# Shaping a nanobody against a bacterial isomerase

The target is 5-carboxymethyl-2-hydroxymuconate isomerase from Bacteroidota, though the sequence used here may be only one domain of it. The site consists of two helical stretches and the loop that follows the first, and the binder is a nanobody of 122 residues.

Target sequence: MPHLIVECSENILNKKSPDNLIKEIYNTVTAIDSFENNVMVRIIPYKHYTTLGTKDDFIYIFANILEGRTLENKKIFSKNVVTLLKNMFPDVPKISINIREFEKATFVNNSMI

Starting nanobody: QVQLVESGGGLVQAGGSLRLSCAASGRTFSDYTMGWFRQAPGKERDIVAAIVVRYGITYYADSVKGRFTISRDNAKNTVYLQMNSLKPEDTAVYYCNAASLDAGTFKPYDSWGQGTQVTVSS

This is the structural model for those sequences.
């Protein structure tokens, strides 16, 4: 059940609408996550930032997932999301993702109680 | 809503090849993530391969990597599954799926084909 937090420079949202960016990320993650409809995507644009001492555009994704995936599946996940963003934003020099797992035992939502 | 028509199934000996086709109609082809699923009798429907049509990003289940290739033909609104080195355990009904997220409402939607039988004899 992936939760993707998309941090970006504000100008990214001038290149693609937020709704279409969310749609393309959702569709890609759903495809590589066995067509599960449990994907959350949200975007946080920044006005004030530096990218290695510049104001270059950036996209950085924190992908939060439940534990239990193999390292190989996580690497495929990361590569495919960055590949999507590189295709959408060929002129953006800084595109990154990292995966963080959360413990299955401590994850609770309203349907589990 | 999109309509999907699968074709190309049949009977083949182990080690053989088949190509499945899924023709899409009704809506913009490039808006979809399309995929192939398979279901053997008494089993759950499992993903086989998927493609993000607009960008050509592909996914393969571990059991088919290196043997199956998913591809698209945008001019024909069609997705293909090339299945090589077929094994008896590949025997199943193969279903095409087209899925997307509505950008305005963020509600997911999908459509399924009717399925095409693939039988691999030993």
């Amino acid at each position: 059940m992936p939760h993707l937090i998309v941090e970006c420079s504000e100008n990214i949202l001038n290149k693609k609408s937020p709704d279409n960016l969310i749609k393309e990320i959702y569709n890609t993650v759903t495809a590589i996550d066995s067509f599960e409809n449990n994907v959350m995507v949200r975007i946080i644009p920044y006005k004030h930032y530096t990218t290695l001492g510049t104001k270059d555009d950036f996209i950085y994704i924190f992908a939060n997932i439940l534990e239990g995936r193999t390292l190989e599946n996580k690497k495929i996940f990361s590569k495919n999301v960055v590949t999507l963003l590189k295709n959408m934003f060929p002129d953006v020099p800084k595109i990154s993702i990292n995966i963080r797992e959360f413990e299955k035992a401590t994850f609770v939502n309203n349907s589990m109680i | 809503q999109v309509q999907l028509v699968e074709s190309g199934g049949g009977l083949v000996q182990a080690g053989g090849s088949l190509r499945l086709s899924c023709a899409a109609s009704g809506r913009t082809f490039s808006d979809y993530t399309m995929g192939w699923f398979r279901q053997a009798p008494g089993k759950e429907r499992d993903i086989v391969a998927a493609i993000v049509v607009r960008y050509g990003i592909t996914y393969y289940a571990d059991s088919v990597k290196g043997r199956f290739t998913i591809s698209r033909d945008n001019a024909k609104n069609t997705v293909y599954l090339q299945m090589n080195s077929l094994k008896p355990e590949d025997t199943a009904v193969y279903y095409c799926n087209a899925a997307s997220l509505d950008a305005g409402t963020f509600k997911p939607y999908d459509s399924w084909g009717q399925g095409t039988q693939v039988t691999v004899s030993s």

All structures and outcomes here are computed, and none has been measured in the lab. Residues are numbered sequentially along each chain, without an antibody numbering scheme.

At the start, the nanobody's CDR1 and CDR3 lie along the first helix, around target K23, Y26 and N27. CDR2 spans both helices, reaching from target E24 and T28 to target L84 and M88. Framework residues F37 and I47 of the nanobody meet target F35 in the loop. Each round mutates the current lead, meaning the best design so far, and is compared with it.

## The target's loop and the span between its helices

Round 1 tries G35->N in CDR1, and the design ranks lower. Like the glycine, the asparagine only grazes target F35. Elsewhere, binder S100 loses its hydrogen bond to target N27, and binder P108 comes away from target Y26. The added side chain may be nudging CDR3 out of place, and the starting design remains the current lead.

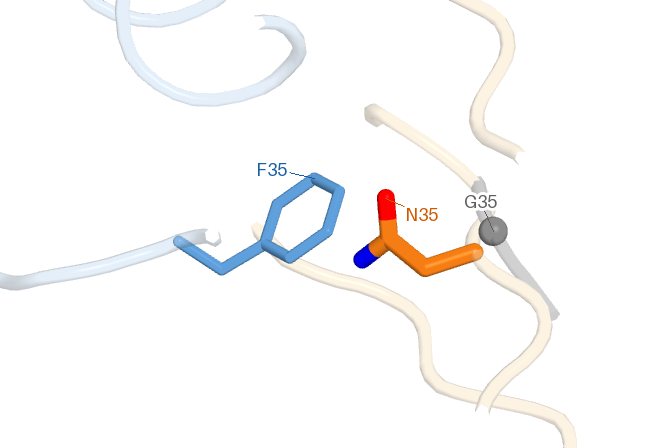
G35->N beside target F35, with the old side chain in gray, the new one in orange and the target in blue. Here and below, any dashes link polar atoms that lie close in one sampled model; the text counts only contacts that most of the models share.

In round 2, Y55->W in CDR2 greatly improves predicted binding. The tyrosine rests against target E24, L84, N87 and M88, bridging the helices. Tryptophan keeps these neighbors and adds a hydrogen bond to target E24. It probably suits this mixed patch because its broad ring can cover leucine and methionine while its NH offers a donor to the glutamate. This variant becomes the current lead.

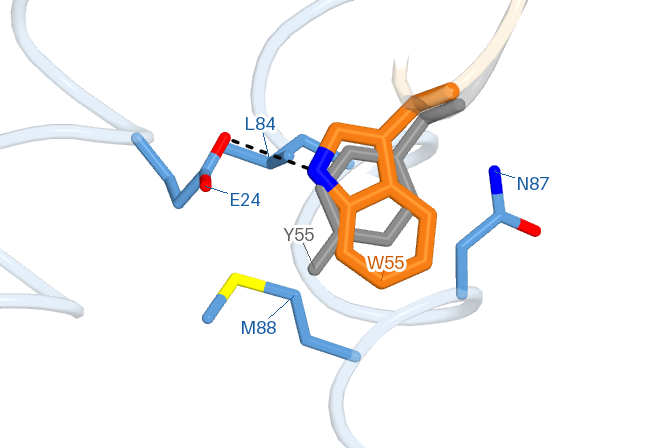
Y55->W among target E24, L84, N87 and M88.

Round 3 combines M34->L/G35->I/F106->Y and ranks far lower. In the current lead, binder M34 and G35 hardly reach target F35, while binder F106 lies against target D19 and I22. The variant cannot be placed reliably on the target, so there are no new contacts to explain the drop. All three mutations are discarded.

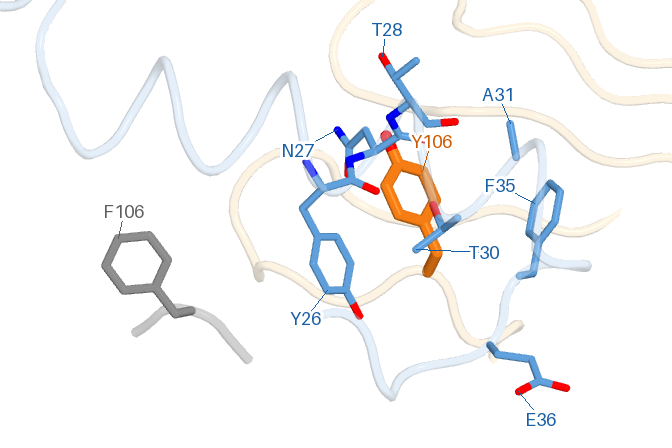
F106->Y, with the variant laid onto the earlier design's pose and target Y26, N27, F35 and nearby residues drawn.

## CDR3 and CDR1 along the first helix

With A99->M/P108->R, round 4 ranks higher. Binder A99 touches only target F35, whereas the longer, flexible methionine also reaches target N27 and T30. Binder P108, which sits against target N37 in the current lead, gives way to an arginine that lies along target Y26 and hydrogen bonds to the backbone of target E36.

Both new side chains link the helix to the loop, so either could account for the gain. They are carried forward together.

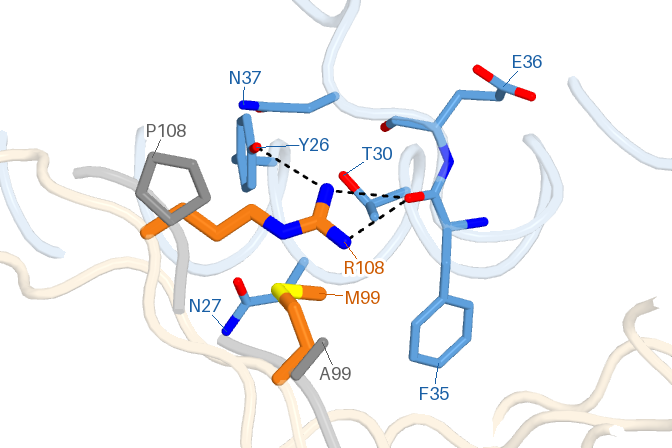
A99->M/P108->R with target Y26, N27, T30, F35, E36 and N37.

Round 5 introduces S100->P/L101->M/R108->Q, and predicted binding is sharply reduced. Before the change, binder S100 and the backbone of binder L101 hydrogen bond to target N27, while binder R108 engages target Y26 and E36. Afterward, no dependable binding arrangement emerges. Proline removes a hydroxyl and restricts the backbone, and glutamine lacks arginine's charge and reach, but the effects cannot be separated. The current lead stands.

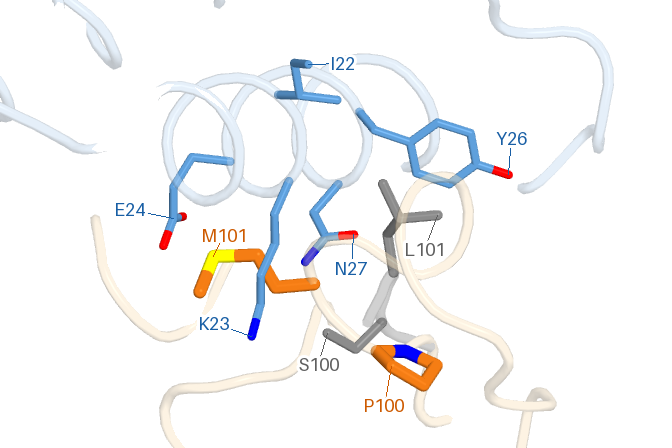
S100->P/L101->M, with the variant laid onto the earlier design's pose near target I22, K23, E24, Y26 and N27.

D31->Y/L101->I, in round 6, ranks far lower. Binder D31 forms a salt bridge with target K23 and a backbone hydrogen bond to target N27, while the tyrosine finds no lasting partner. Isoleucine at binder position 101 touches target Y26 and N27, but gives up leucine's contacts with target I22 and K23 and the backbone hydrogen bond. Both mutations loosen the hold around target K23, a plausible reason for the drop, and neither is kept.

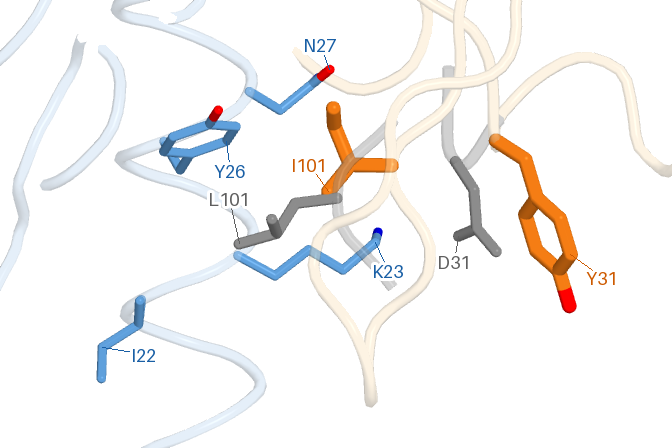
D31->Y/L101->I with target I22, K23, Y26 and N27.

Round 7 makes the single mutation A103->V, leaving predicted binding essentially unchanged. Alanine touches target D19 and K23, and valine touches only the lysine. This spot seems to accept a slightly larger side chain without rewarding it, so the current lead keeps its alanine.

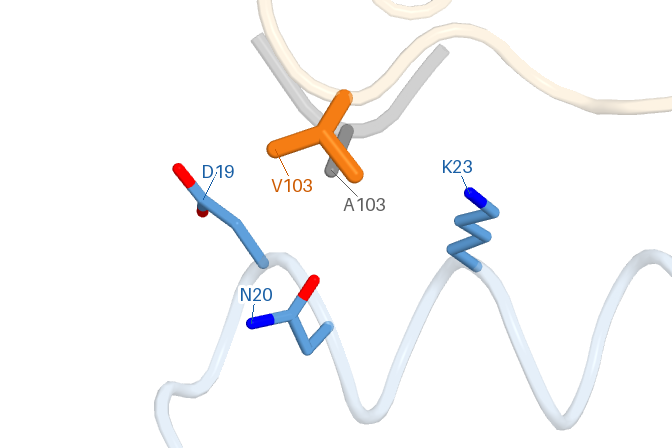
A103->V near target D19, N20 and K23.

Round 8 tests D31->W, which ranks far lower. The aspartate's negative charge complements target K23, and with a bulky, neutral tryptophan in its place the nanobody has no well-defined position on the target. This mutation alone is enough to do the damage, though the cause could be lost charge, added bulk or both. It is dropped.

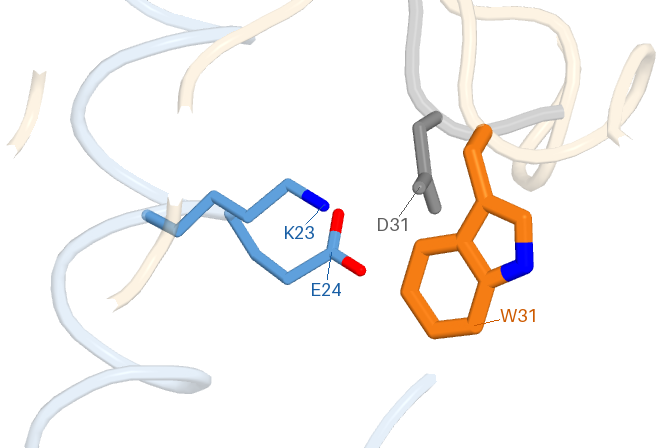
D31->W beside target K23 and E24.

## The CDRs across both helices

In round 9, D31->S/I57->Y/S100->E reduces predicted binding. Serine at binder position 31 only brushes target K23 and N27. Binder E100 takes over the salt bridge to target K23, but lacks the hydrogen bond that its predecessor makes to target N27.

On the second helix, binder Y57 trades isoleucine's contact with target N80 for one with target T83, and hydrogen bonds to target N87 and the backbone of target L84. Binder V52 also loses touch with target T28. The new polar contacts apparently do not repay the losses, and the variant is set aside.

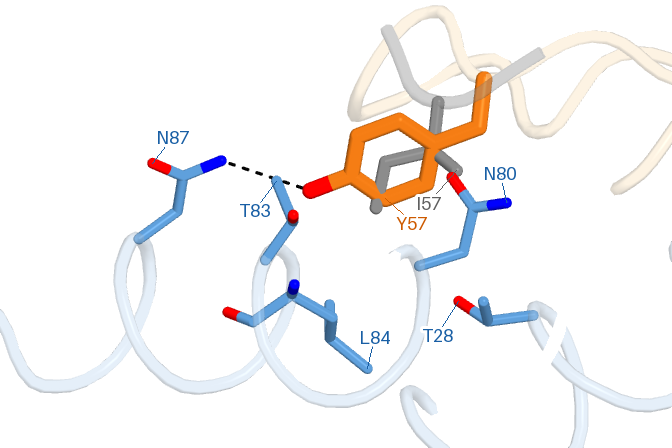
I57->Y with target T28, N80, T83, L84 and N87.

Round 10 brings V52->L/L101->M/A103->V and ranks higher. Binder L52 still meets target T28, and binder V103 meets target D19 and K23, as the alanine does. Binder M101 stays against target K23 and Y26, but loses target I22 and the backbone hydrogen bond to target N27. The salt bridge from binder D31 also disappears, along with the hydrogen bonds from binder D31 and T33 to target N27.

These contacts do not explain the gain, although larger nonpolar side chains might fit the surface more closely. A103->V makes little difference alone, and the other two are not tested singly. All three enter the current lead.

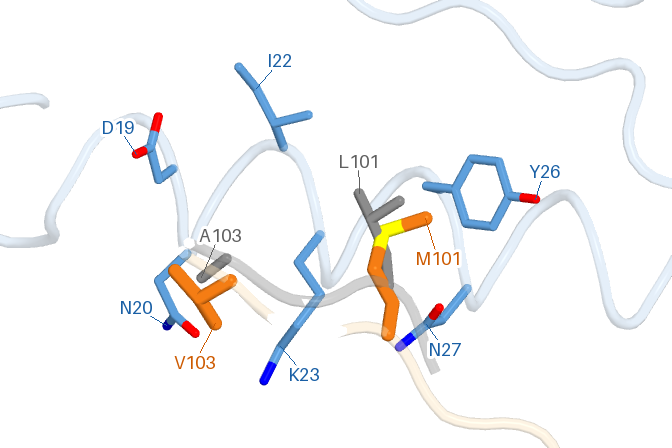
L101->M/A103->V along target D19, N20, I22, K23, Y26 and N27.

For D31->V/N97->L/F106->N in round 11, the ranking is about the same. Binder D31 by now only skims target K23, which may be why a valine with no stable contact is tolerated. Leucine at binder position 97 touches target F35, as the asparagine does. Binder N106 exchanges the phenyl ring's contacts with target D19 and I22 for a hydrogen bond to target D19. The current lead is retained.

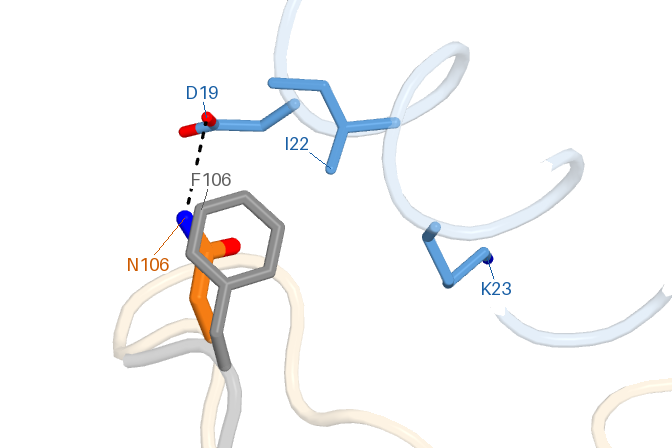
F106->N near target D19, I22 and K23.

## Around target F35 and Y26

Round 12 tries G35->Y/L52->M/Y59->K, and predicted binding falls steeply. Binder M52 adds target N27 to the existing contact with target T28. Binder K59 stays against target I32 and gains a hydrogen bond to the backbone of target T28.

However, binder Y35 loses even glycine's faint contact, binder T33 and A50 both part from target F35, and binder I57 leaves target T83. A large ring replacing glycine could disturb the surface that receives target F35, though the other mutations may contribute. None is adopted.

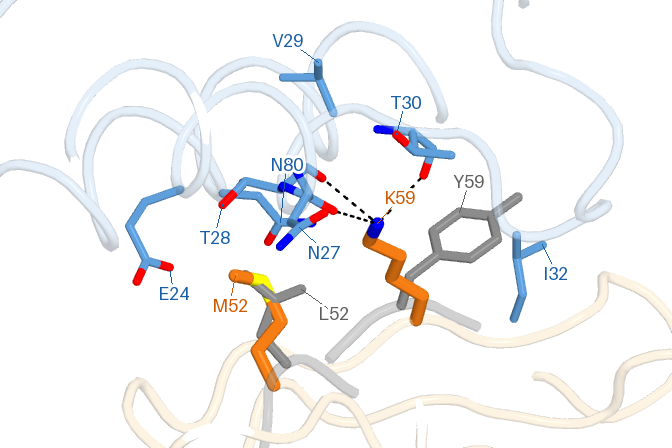
L52->M/Y59->K with target N27, T28, I32 and surrounding residues.

The round 13 variant, T33->R/M101->R/D110->S, ranks far below the current lead. Binder R33 swaps threonine's contact with target F35 for a hydrogen bond to the backbone of target A31. Binder R101 keeps target K23 and Y26 and adds a hydrogen bond to target N27, while binder S110 loses aspartate's slight touch on target F35.

The framework contacts change too: binder F37 and I47 both let go of target F35, and binder I47 and Y59 gain contacts on the first helix. As in round 12, new hydrogen bonds seem a poor exchange for enclosing that phenylalanine. The variant is rejected.

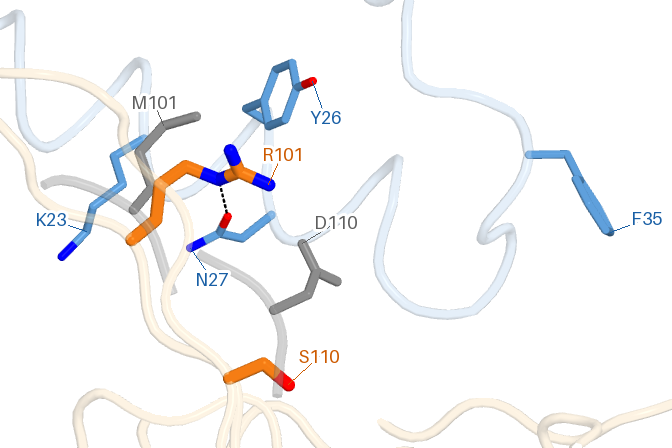
M101->R/D110->S with target K23, Y26, N27 and F35.

Round 14 changes only R108->F, and predicted binding is greatly reduced. In the current lead, the arginine lies against target Y26 and hydrogen bonds both to that residue and to the backbone of target F35 and E36. The phenylalanine variant yields no trustworthy model of the complex. Its ring could in principle stack on a tyrosine but cannot donate hydrogen bonds, suggesting that arginine's polar tip and reach matter here. Arginine stays.

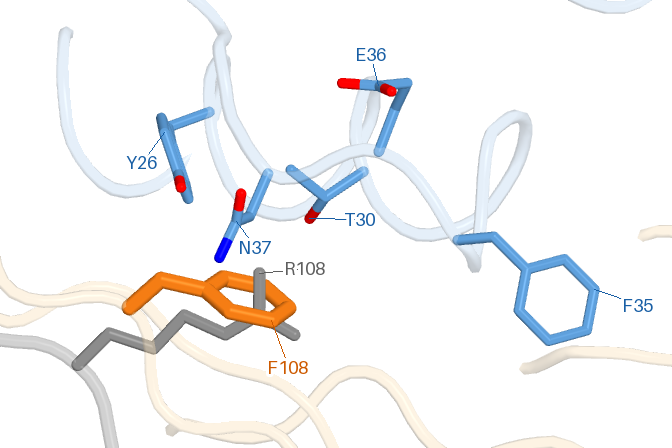
R108->F with target Y26, T30, F35, E36 and N37.

In round 15, G35->P/N97->Y ranks far lower. Proline makes fuller contact with target F35 than glycine does, and tyrosine preserves asparagine's contact with the same ring. Binder D31 regains its salt bridge and binder R108 reaches target N37, but binder A50 and Y59 lose target A31 and I32, respectively. The contacts alone do not account for so large a drop. Proline may strain the nanobody's backbone, or tyrosine may crowd its neighbors, and neither is kept.

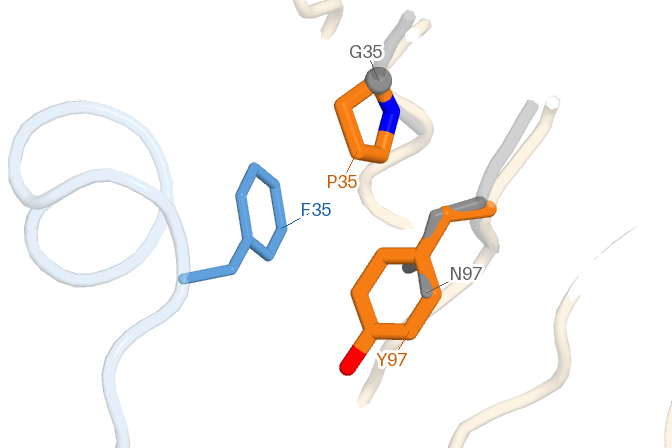
G35->P/N97->Y around target F35.

## The CDR2 backbone at the second helix

Round 16 makes T58->D, with no appreciable change in predicted binding. Both residues hydrogen bond to target N80 through their own backbone, which probably explains why the side chain matters little. Binder L52 picks up a contact with target N27, to no evident benefit, and the current lead keeps its threonine.

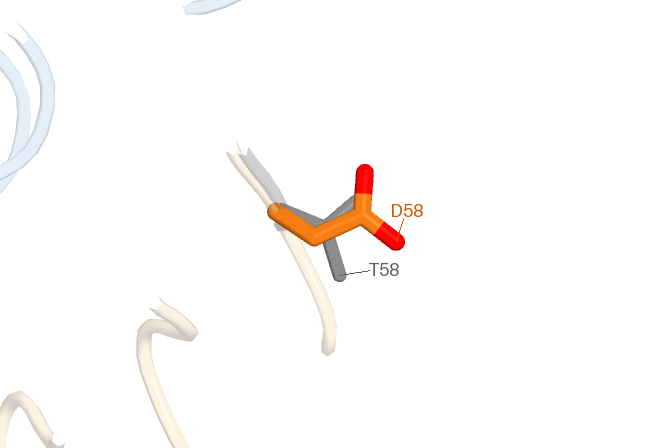
T58->D, with no target residue close enough to be drawn.

## The whole interface

The best design overall comes from round 10. It carries V52->L/Y55->W/A99->M/L101->M/A103->V/P108->R, ranks far higher than the starting nanobody and has a confidently predicted interface.

Final nanobody: QVQLVESGGGLVQAGGSLRLSCAASGRTFSDYTMGWFRQAPGKERDIVAAILVRWGITYYADSVKGRFTISRDNAKNTVYLQMNSLKPEDTAVYYCNAMSMDVGTFKRYDSWGQGTQVTVSS

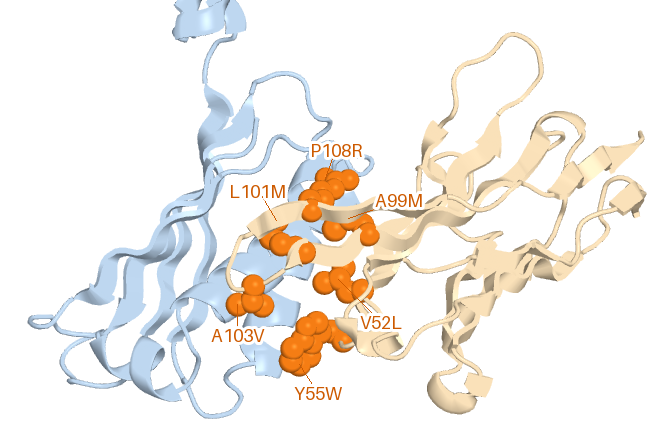
The final complex, with the target in pale blue, the binder in pale orange and the side chains that differ from the start as orange spheres.

The predictions favor a large aromatic with a hydrogen bond donor at binder position 55, where tryptophan joins target E24 to the patch around target L84 and M88. At binder position 108 they favor arginine, long enough to lie along target Y26 and donate hydrogen bonds to the loop backbone. Single mutations support both preferences.

Along the first helix, the favored set is nonpolar: binder L52, M99, M101 and V103, although their gains appear only in combinations. Target F35 is best kept enclosed by binder T33, F37, I47, A50, N97 and M99. There appears to be some freedom at binder positions 58 and 103 and, within one combination, at 31, 97 and 106.

The predictions argue against replacing binder G35, since every variant that does so ranks lower, and against a bulky aromatic at binder position 31. They also discourage adding hydrogen bonds at the expense of the close fit around target F35.